User: The target is a bacterial DUF669 domain-containing protein.

Target sequence: MAFNFRELNLSGVDISSAPQILQPGRYVVTITDAFIKQTRNGGSAVELSLTDVKGQGTLRAWINVNVPASQTATRIGREQLKALLIHGGHPTPDNPSDIASLKGLKVGASVQKDTYTMDGEERTGSKLKGFFDPSEIDPDTPKKPSPGTGMTESVDKDDSADEAIPF

Starting minibinder: DEEEKEERRDAILQSLASQFVAAVKSSKLSKKEAKKIFYSLAKQFAAATGEGEESSEEALEDAIDILKQYLYGFYGYYMFELIDYILNQ

Structure prediction before any mutation:
């Protein structure tokens, strides 16, 4: 029979927290939305929504594809987009063609903290630093081959076996 | 030449964007003050790179768009939210 709302009892149920912006760290994310943004001057970018696969939060990102006045910003943005496509396992990373093909890609994302002030208050913004191979931190993804400098002297207590060097 | 002109424009944009970021990080600005600084920097970009064929209003609108795009991508998406806040009522 249909649920009877009058019988609902929420005693002992904790409230959930609101969805959070990703804090500084390294995550495996899914691209949940991707949009092309164009400016009046022929500039273009990709606006992304990144969602942590473990539910720790979301992050929005703006990746330039063409900045009319800046070849440097254009190059850096295109390098970031290429890293997303390569590390996200896109089938044609040199020619993604359709913005919709970015949705569903699973990729490593590095998030930094940035701080600023506004109206007398210190505020914090999360910033996408870059994309990396998700196998570096995802135990269910095949890992890259080690560089061949494996250490057998490490104690196992730091839980770092078979990890790439972090830096 | 054209390549040298592009490199100069690139360097000016980088300098002006970093000035805006420095201001919001260290100057404890109000919304109104940040808006003034942003438009002042956009005007400087337009003046330094204008070719004389656009109206000064069109050149400023173009400079605002370019400065926004640079800030959003190079300094992070939170700049989109911050600039939207300071430029809107």

Reply: All structures and binding effects here are computed rather than measured, so they may be mistaken.

User: What do the binder substitutions D10S, E61R, L82D and I86A do?

Reply: They are predicted to weaken binding greatly, so the start remains the reference. S10 loses the aspartate's hydrogen bonds to target Q71 and T72, and R61 replaces a salt bridge to target R40 with a nearby like charge. D82 gains a salt bridge to target R123, but positions 82 and 86 both stop packing against target M118. Any of these losses could contribute.

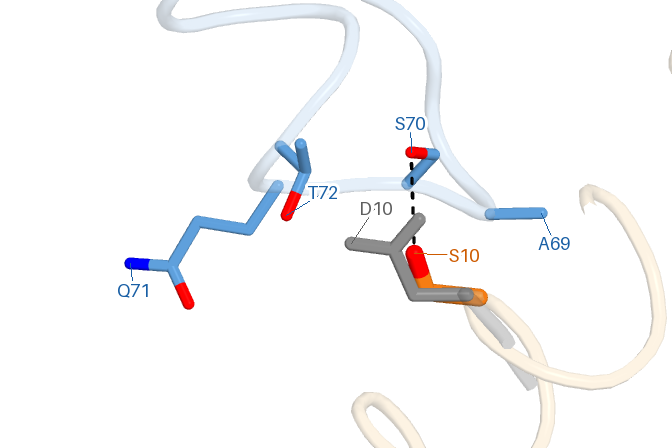
D10S beside target A69, S70, Q71 and T72, with the old side chain gray, the new one orange and target residues blue. Each close-up shows one of several predicted models, with close polar atoms joined by dashes; some don't hold up in repeat predictions, and the text doesn't count them.

User: What about K31A, Y77D and Y78F?

Reply: This mutant ranks far worse and is dropped. D77 pairs with target R60 but gives up the tyrosine's contacts with target E47, A61 and W62. F78 lacks the hydroxyl that bonded to target D114. One new charge pair apparently cannot offset the losses.

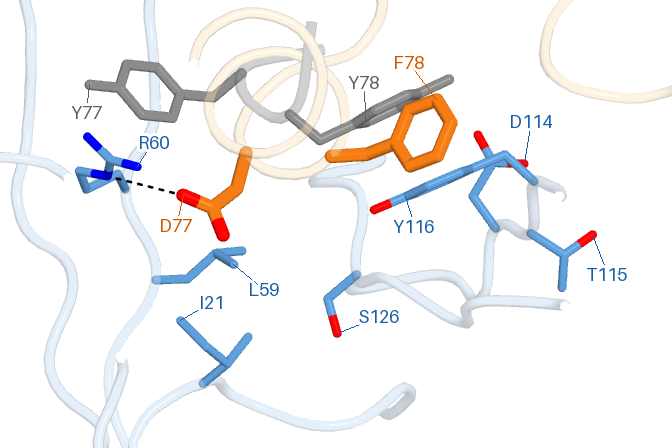
Y77D and Y78F near target L59, R60, D114, Y116 and S126.

User: And G73Q, Y75N and Y77Q?

Reply: Predicted affinity is higher, and this mutant becomes the reference. Binder Y75 only grazed the target, whereas N75 hydrogen-bonds to the backbone of target W62 and L128. Q77 lies against target I21 and L59 and bonds to the backbone of target R60 and S126, while Q73 makes only light contact. Amides both donate and accept hydrogen bonds, which may suit this exposed backbone, though no substitution is tested alone.

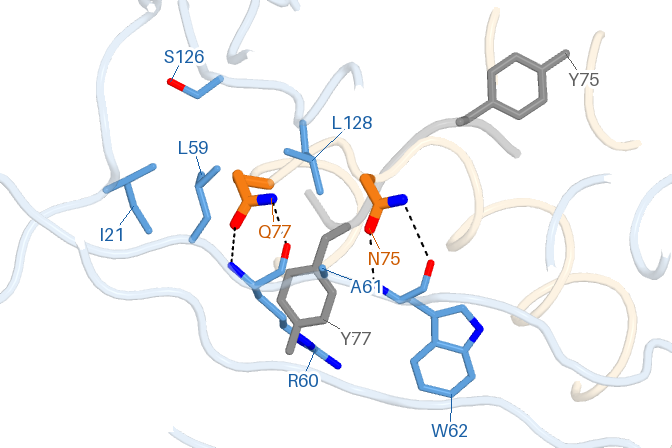
Y75N and Y77Q among target I21, R60, W62, S126 and L128, with the old binder overlaid on the new pose.

User: How do I66Y, Q73R, F74Y and Y78W fare on that reference?

Reply: They underperform in silico and are not kept. Y66 spreads over target N41 and V67 to A69, and both Y74 and W78 hydrogen-bond to target D114. However, binder D10 loses its bonds to the backbone of target Q71 and T72, so the added bulk may disturb the fit elsewhere.

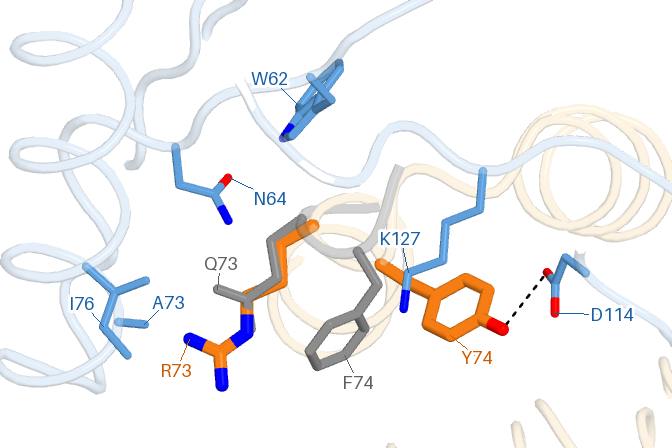
F74Y and Q73R with target W62, N64, D114 and K127.

User: What happens with R9L, Q73F and F80R?

Reply: Predicted affinity is much lower, so the reference stays. F73 gains packing around target W62 and I76, and position 9 still only brushes target A69. R80 gives up the phenylalanine's packing against target R60, A61 and W62, while binder Q77 loses its bond to the target R60 backbone. A positive side chain may be a poor replacement for a ring beside that arginine.

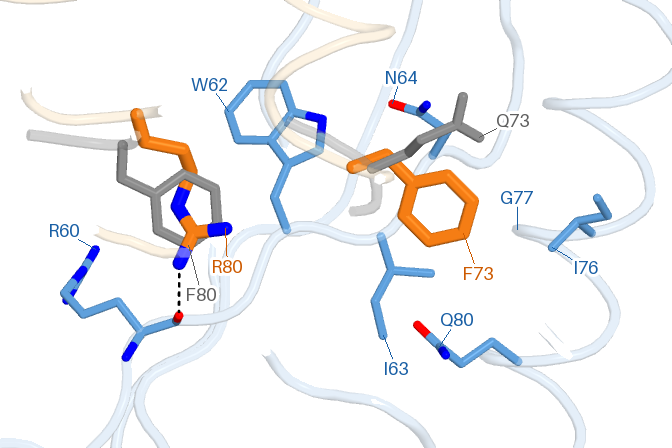
Q73F and F80R near target R60, W62, N64 and I76.

User: What about D65N, N75D and L82V?

Reply: The mutant ranks about the same and is not adopted. N65 still rests on target T39. D75 loses the asparagine's backbone bonds and sits near the like charge of target D114, and V82 no longer reaches target M118. A new salt bridge from binder E54 to target R40 might compensate, but the contacts do not clearly explain the tie.

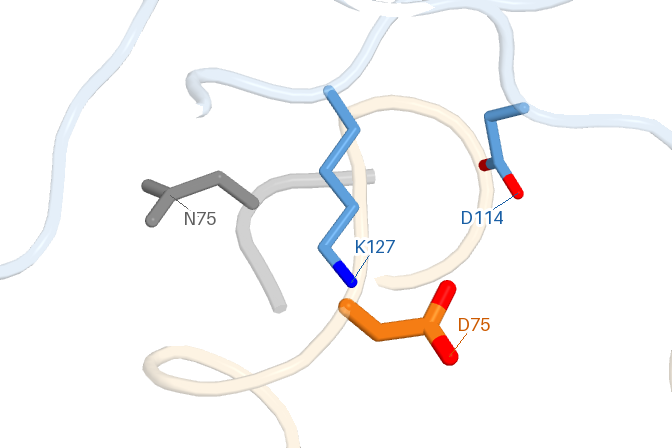
N75D near target D114 and K127, with the old binder overlaid on the new pose.

User: And K25R, E61W and Q77G?

Reply: These are predicted to destabilize the complex and are discarded. R25 keeps the salt bridge to target D114 but approaches the positive target K127. W61 trades a salt bridge with target R40 for packing. G77 retains the backbone bond to target S126 but has no side chain to engage target I21, L59 and R60. Poorer charge matching and lost packing are both plausible causes.

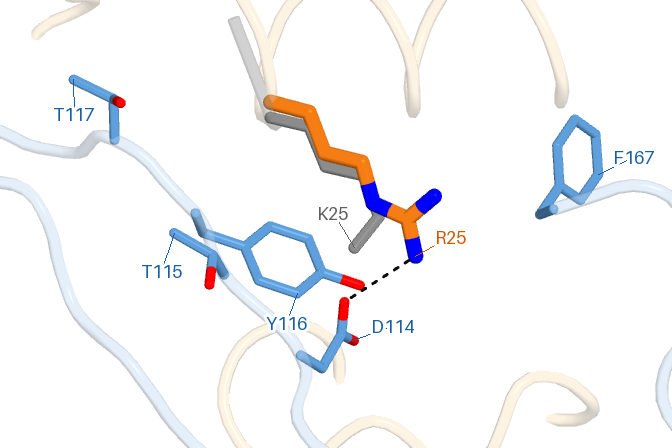
K25R beside target D114, T115, Y116 and T117.

User: How do L29N, F45L, D62L and F80D compare?

Reply: They rank worse, leaving the reference unchanged. N29 preserves the backbone bond to target D119, L45 loses target A69, and L62 shifts from target N41 to R40. D80 forms a salt bridge with target R60 but sacrifices the ring's packing, hinting that covering this patch matters more than matching its charge.

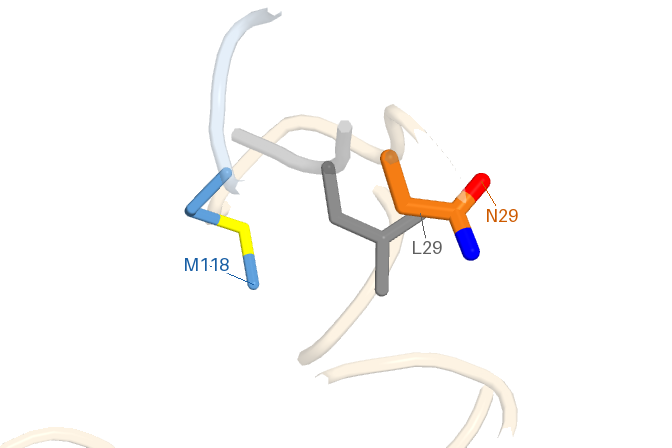
L29N with target M118.

User: What do Q77N, Y78F and F80Y do?

Reply: They are predicted to weaken binding, so none is kept. F78 packs as the tyrosine did, and Y80 exchanges contact with target A61 for a bond to the target W62 backbone. N77, one methylene shorter than glutamine, no longer contacts target L59 or R60, which suggests that reach matters here.

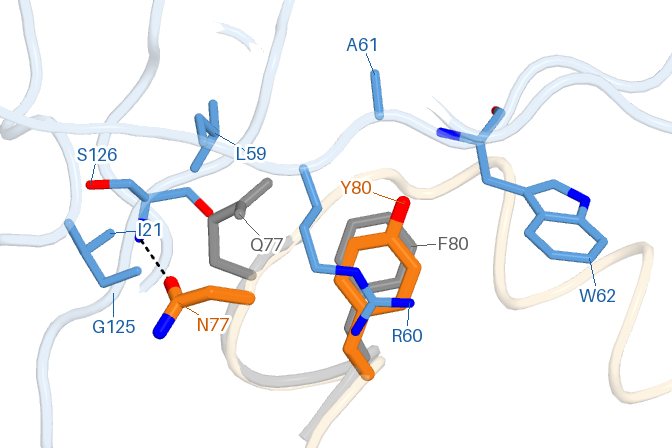
Q77N and F80Y among target I21, L59, R60, W62 and S126.

User: What about Y70D, Y72V, Q77L and Y78D?

Reply: This mutant ranks far worse and is set aside. It has no reliably modelled pose, so its contacts are unknown. In the reference, the three tyrosines cover target S70, A73, W62, Y116 and M118, and Q77 bonds to the target R60 backbone. Removing so much aromatic surface while adding negative charge probably undermines several patches at once.

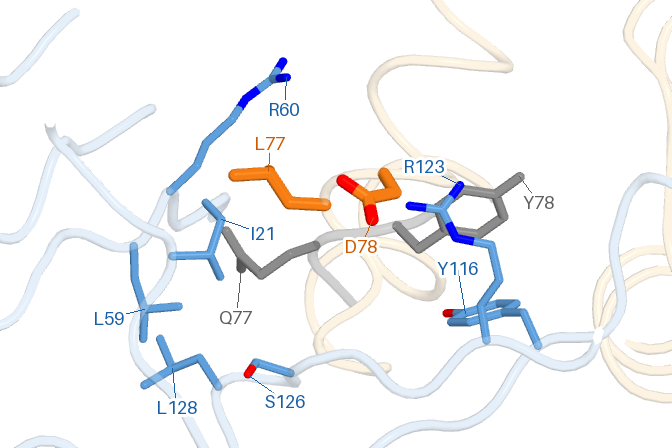
Q77L and Y78D near target I21, R60, Y116 and S126, with the mutant overlaid on the reference pose.

User: And K28D, I66T, Y70L and Y72M?

Reply: The mutant outperforms the reference in silico and replaces it. Binder K28 hardly met the target, but D28 hydrogen-bonds to the backbone of target T117, D119 and G120, and a short carboxylate plausibly suits that turn. L70 packs against target A73 and F167, M72 keeps contact with target W62, and T66 loosens its hold on target A69. Binder Q14 also gains a bond to target S70. The credit belongs to the set.

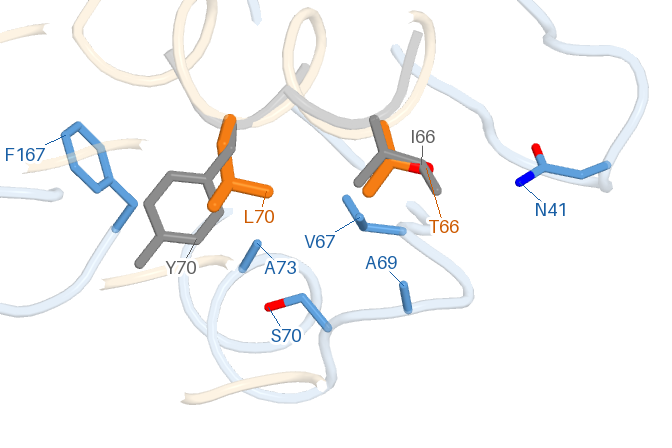
Y70L and I66T near target N41, A69, A73 and F167.

User: From there, what do D10Q, A34E, Q69L and M72N do?

Reply: They lower predicted affinity and are dropped. Q10 still touches target S70 but loses the hydrogen bonds spanning target S70 to T72. L69 adds packing, yet cannot make the glutamine's side-chain bonds to target S44, N64 and N66. N72 stays on target W62, and E34 has no lasting contact. The lost polar networks seem the likeliest cost.

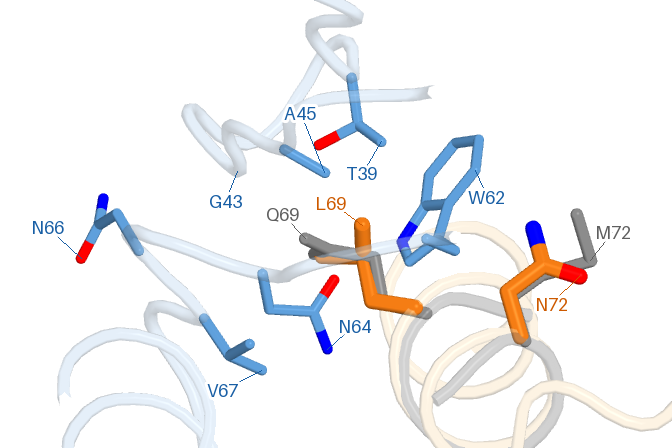
Q69L and M72N with target T39, W62, N64, N66 and V67.

User: How about Q14L, Q73Y and Q77L?

Reply: The complex is predicted to be less stable, so the reference holds. All three glutamines lose side-chain hydrogen bonds: Q14 to target S70 and F167, Q73 to target N64, A73 and F167, and Q77 to target R60. Their replacements still pack against the target, but that apparently does not compensate.

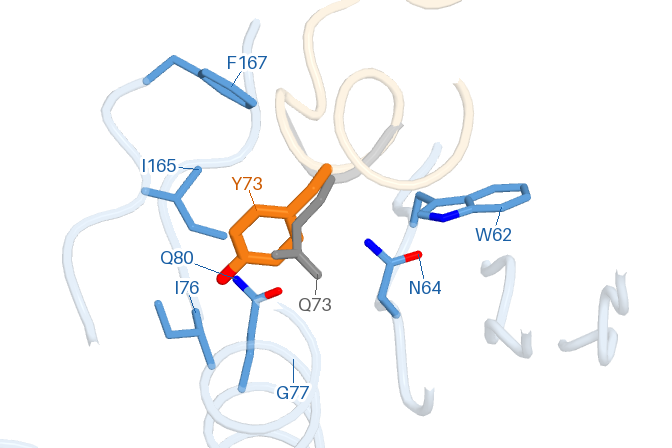
Q73Y among target N64, I76, Q80, I165 and F167.

User: What happens with L13S, F74S, G76S and L82V?

Reply: Predicted affinity is essentially unchanged, and the reference stays. S74 leaves target D114 and K127 for target F167, while S76 picks up a hydrogen bond to target D114. Position 13 remains peripheral. V82 again loses target M118 in a mutant that ties, suggesting this contact is dispensable.

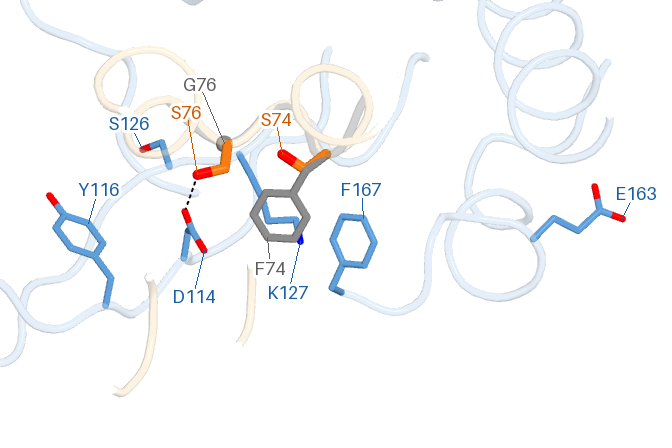
F74S and G76S near target D114, K127 and F167.

User: And Q14Y, V21I and F45T?

Reply: They rank about level with the reference and are not carried forward. Y14 loses the glutamine's hydrogen bonds but packs against target T72 and A73, and I21 stays out of contact. T45 releases target A69 while binder R9 and L13 gain contacts there, possibly balancing the loss.

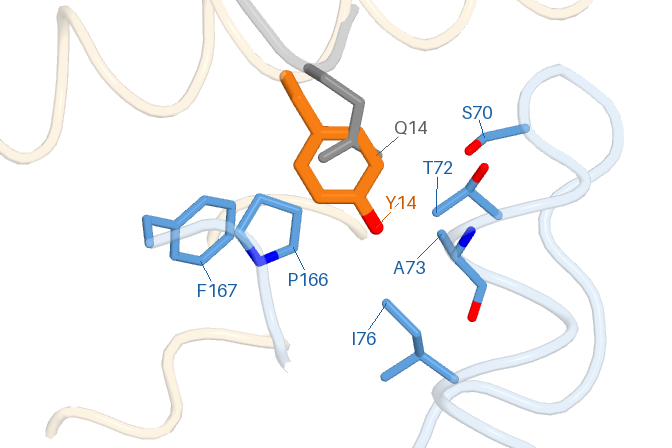
Q14Y beside target S70, T72, A73 and F167.

User: What about V24N, M72I and G76V?

Reply: This mutant underperforms in silico and is not kept. N24 loses the valine's packing against target Y116 and M118, and binder K25 and D28 lose backbone bonds to target T117. I72 still meets target W62, and V76 gains contact with target D114 and K127. A looser grip on the target strand around T117 may explain the result.

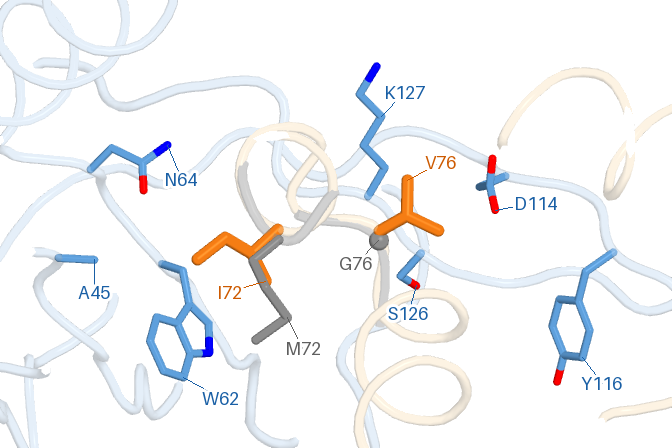
G76V and M72I with target W62, D114, Y116 and K127.

User: Which design ranks best overall?

Reply: It is the one combining G73Q, Y75N and Y77Q with K28D, I66T, Y70L and Y72M.

Final sequence: DEEEKEERRDAILQSLASQFVAAVKSSDLSKKEAKKIFYSLAKQFAAATGEGEESSEEALEDAIDTLKQLLMQFNGQYMFELIDYILNQ

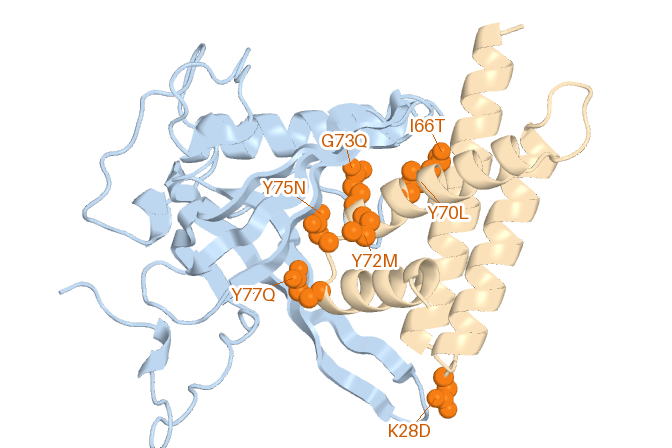
The final complex, with the target pale blue, the binder pale orange and side chains that differ from the start as orange spheres.

User: What does this target want from a binder?

Reply: The predictions favor polar side chains that reach the target's backbone: aspartate at binder position 10 for target Q71 and T72, aspartate at 28 for target D119 and G120, glutamine at 69 for target S44 and N66, and glutamine at 77 for target R60. They also favor nonpolar cover, with binder V24 and an aromatic at 78 against target Y116 and M118, F80 across target R60 to W62, M72 on target W62 and L70 on target A73. Binder E61 and K25 complement the charges of target R40 and D114.

Binder positions 13, 14, 45, 74, 75 and 82 appear more tolerant. The predictions disfavor charge at 80, shortening Q77, replacing Q69 or Q77 with leucine, and placing a positive residue beside target R40. Because the substitutions come in groups, each preference remains an inference.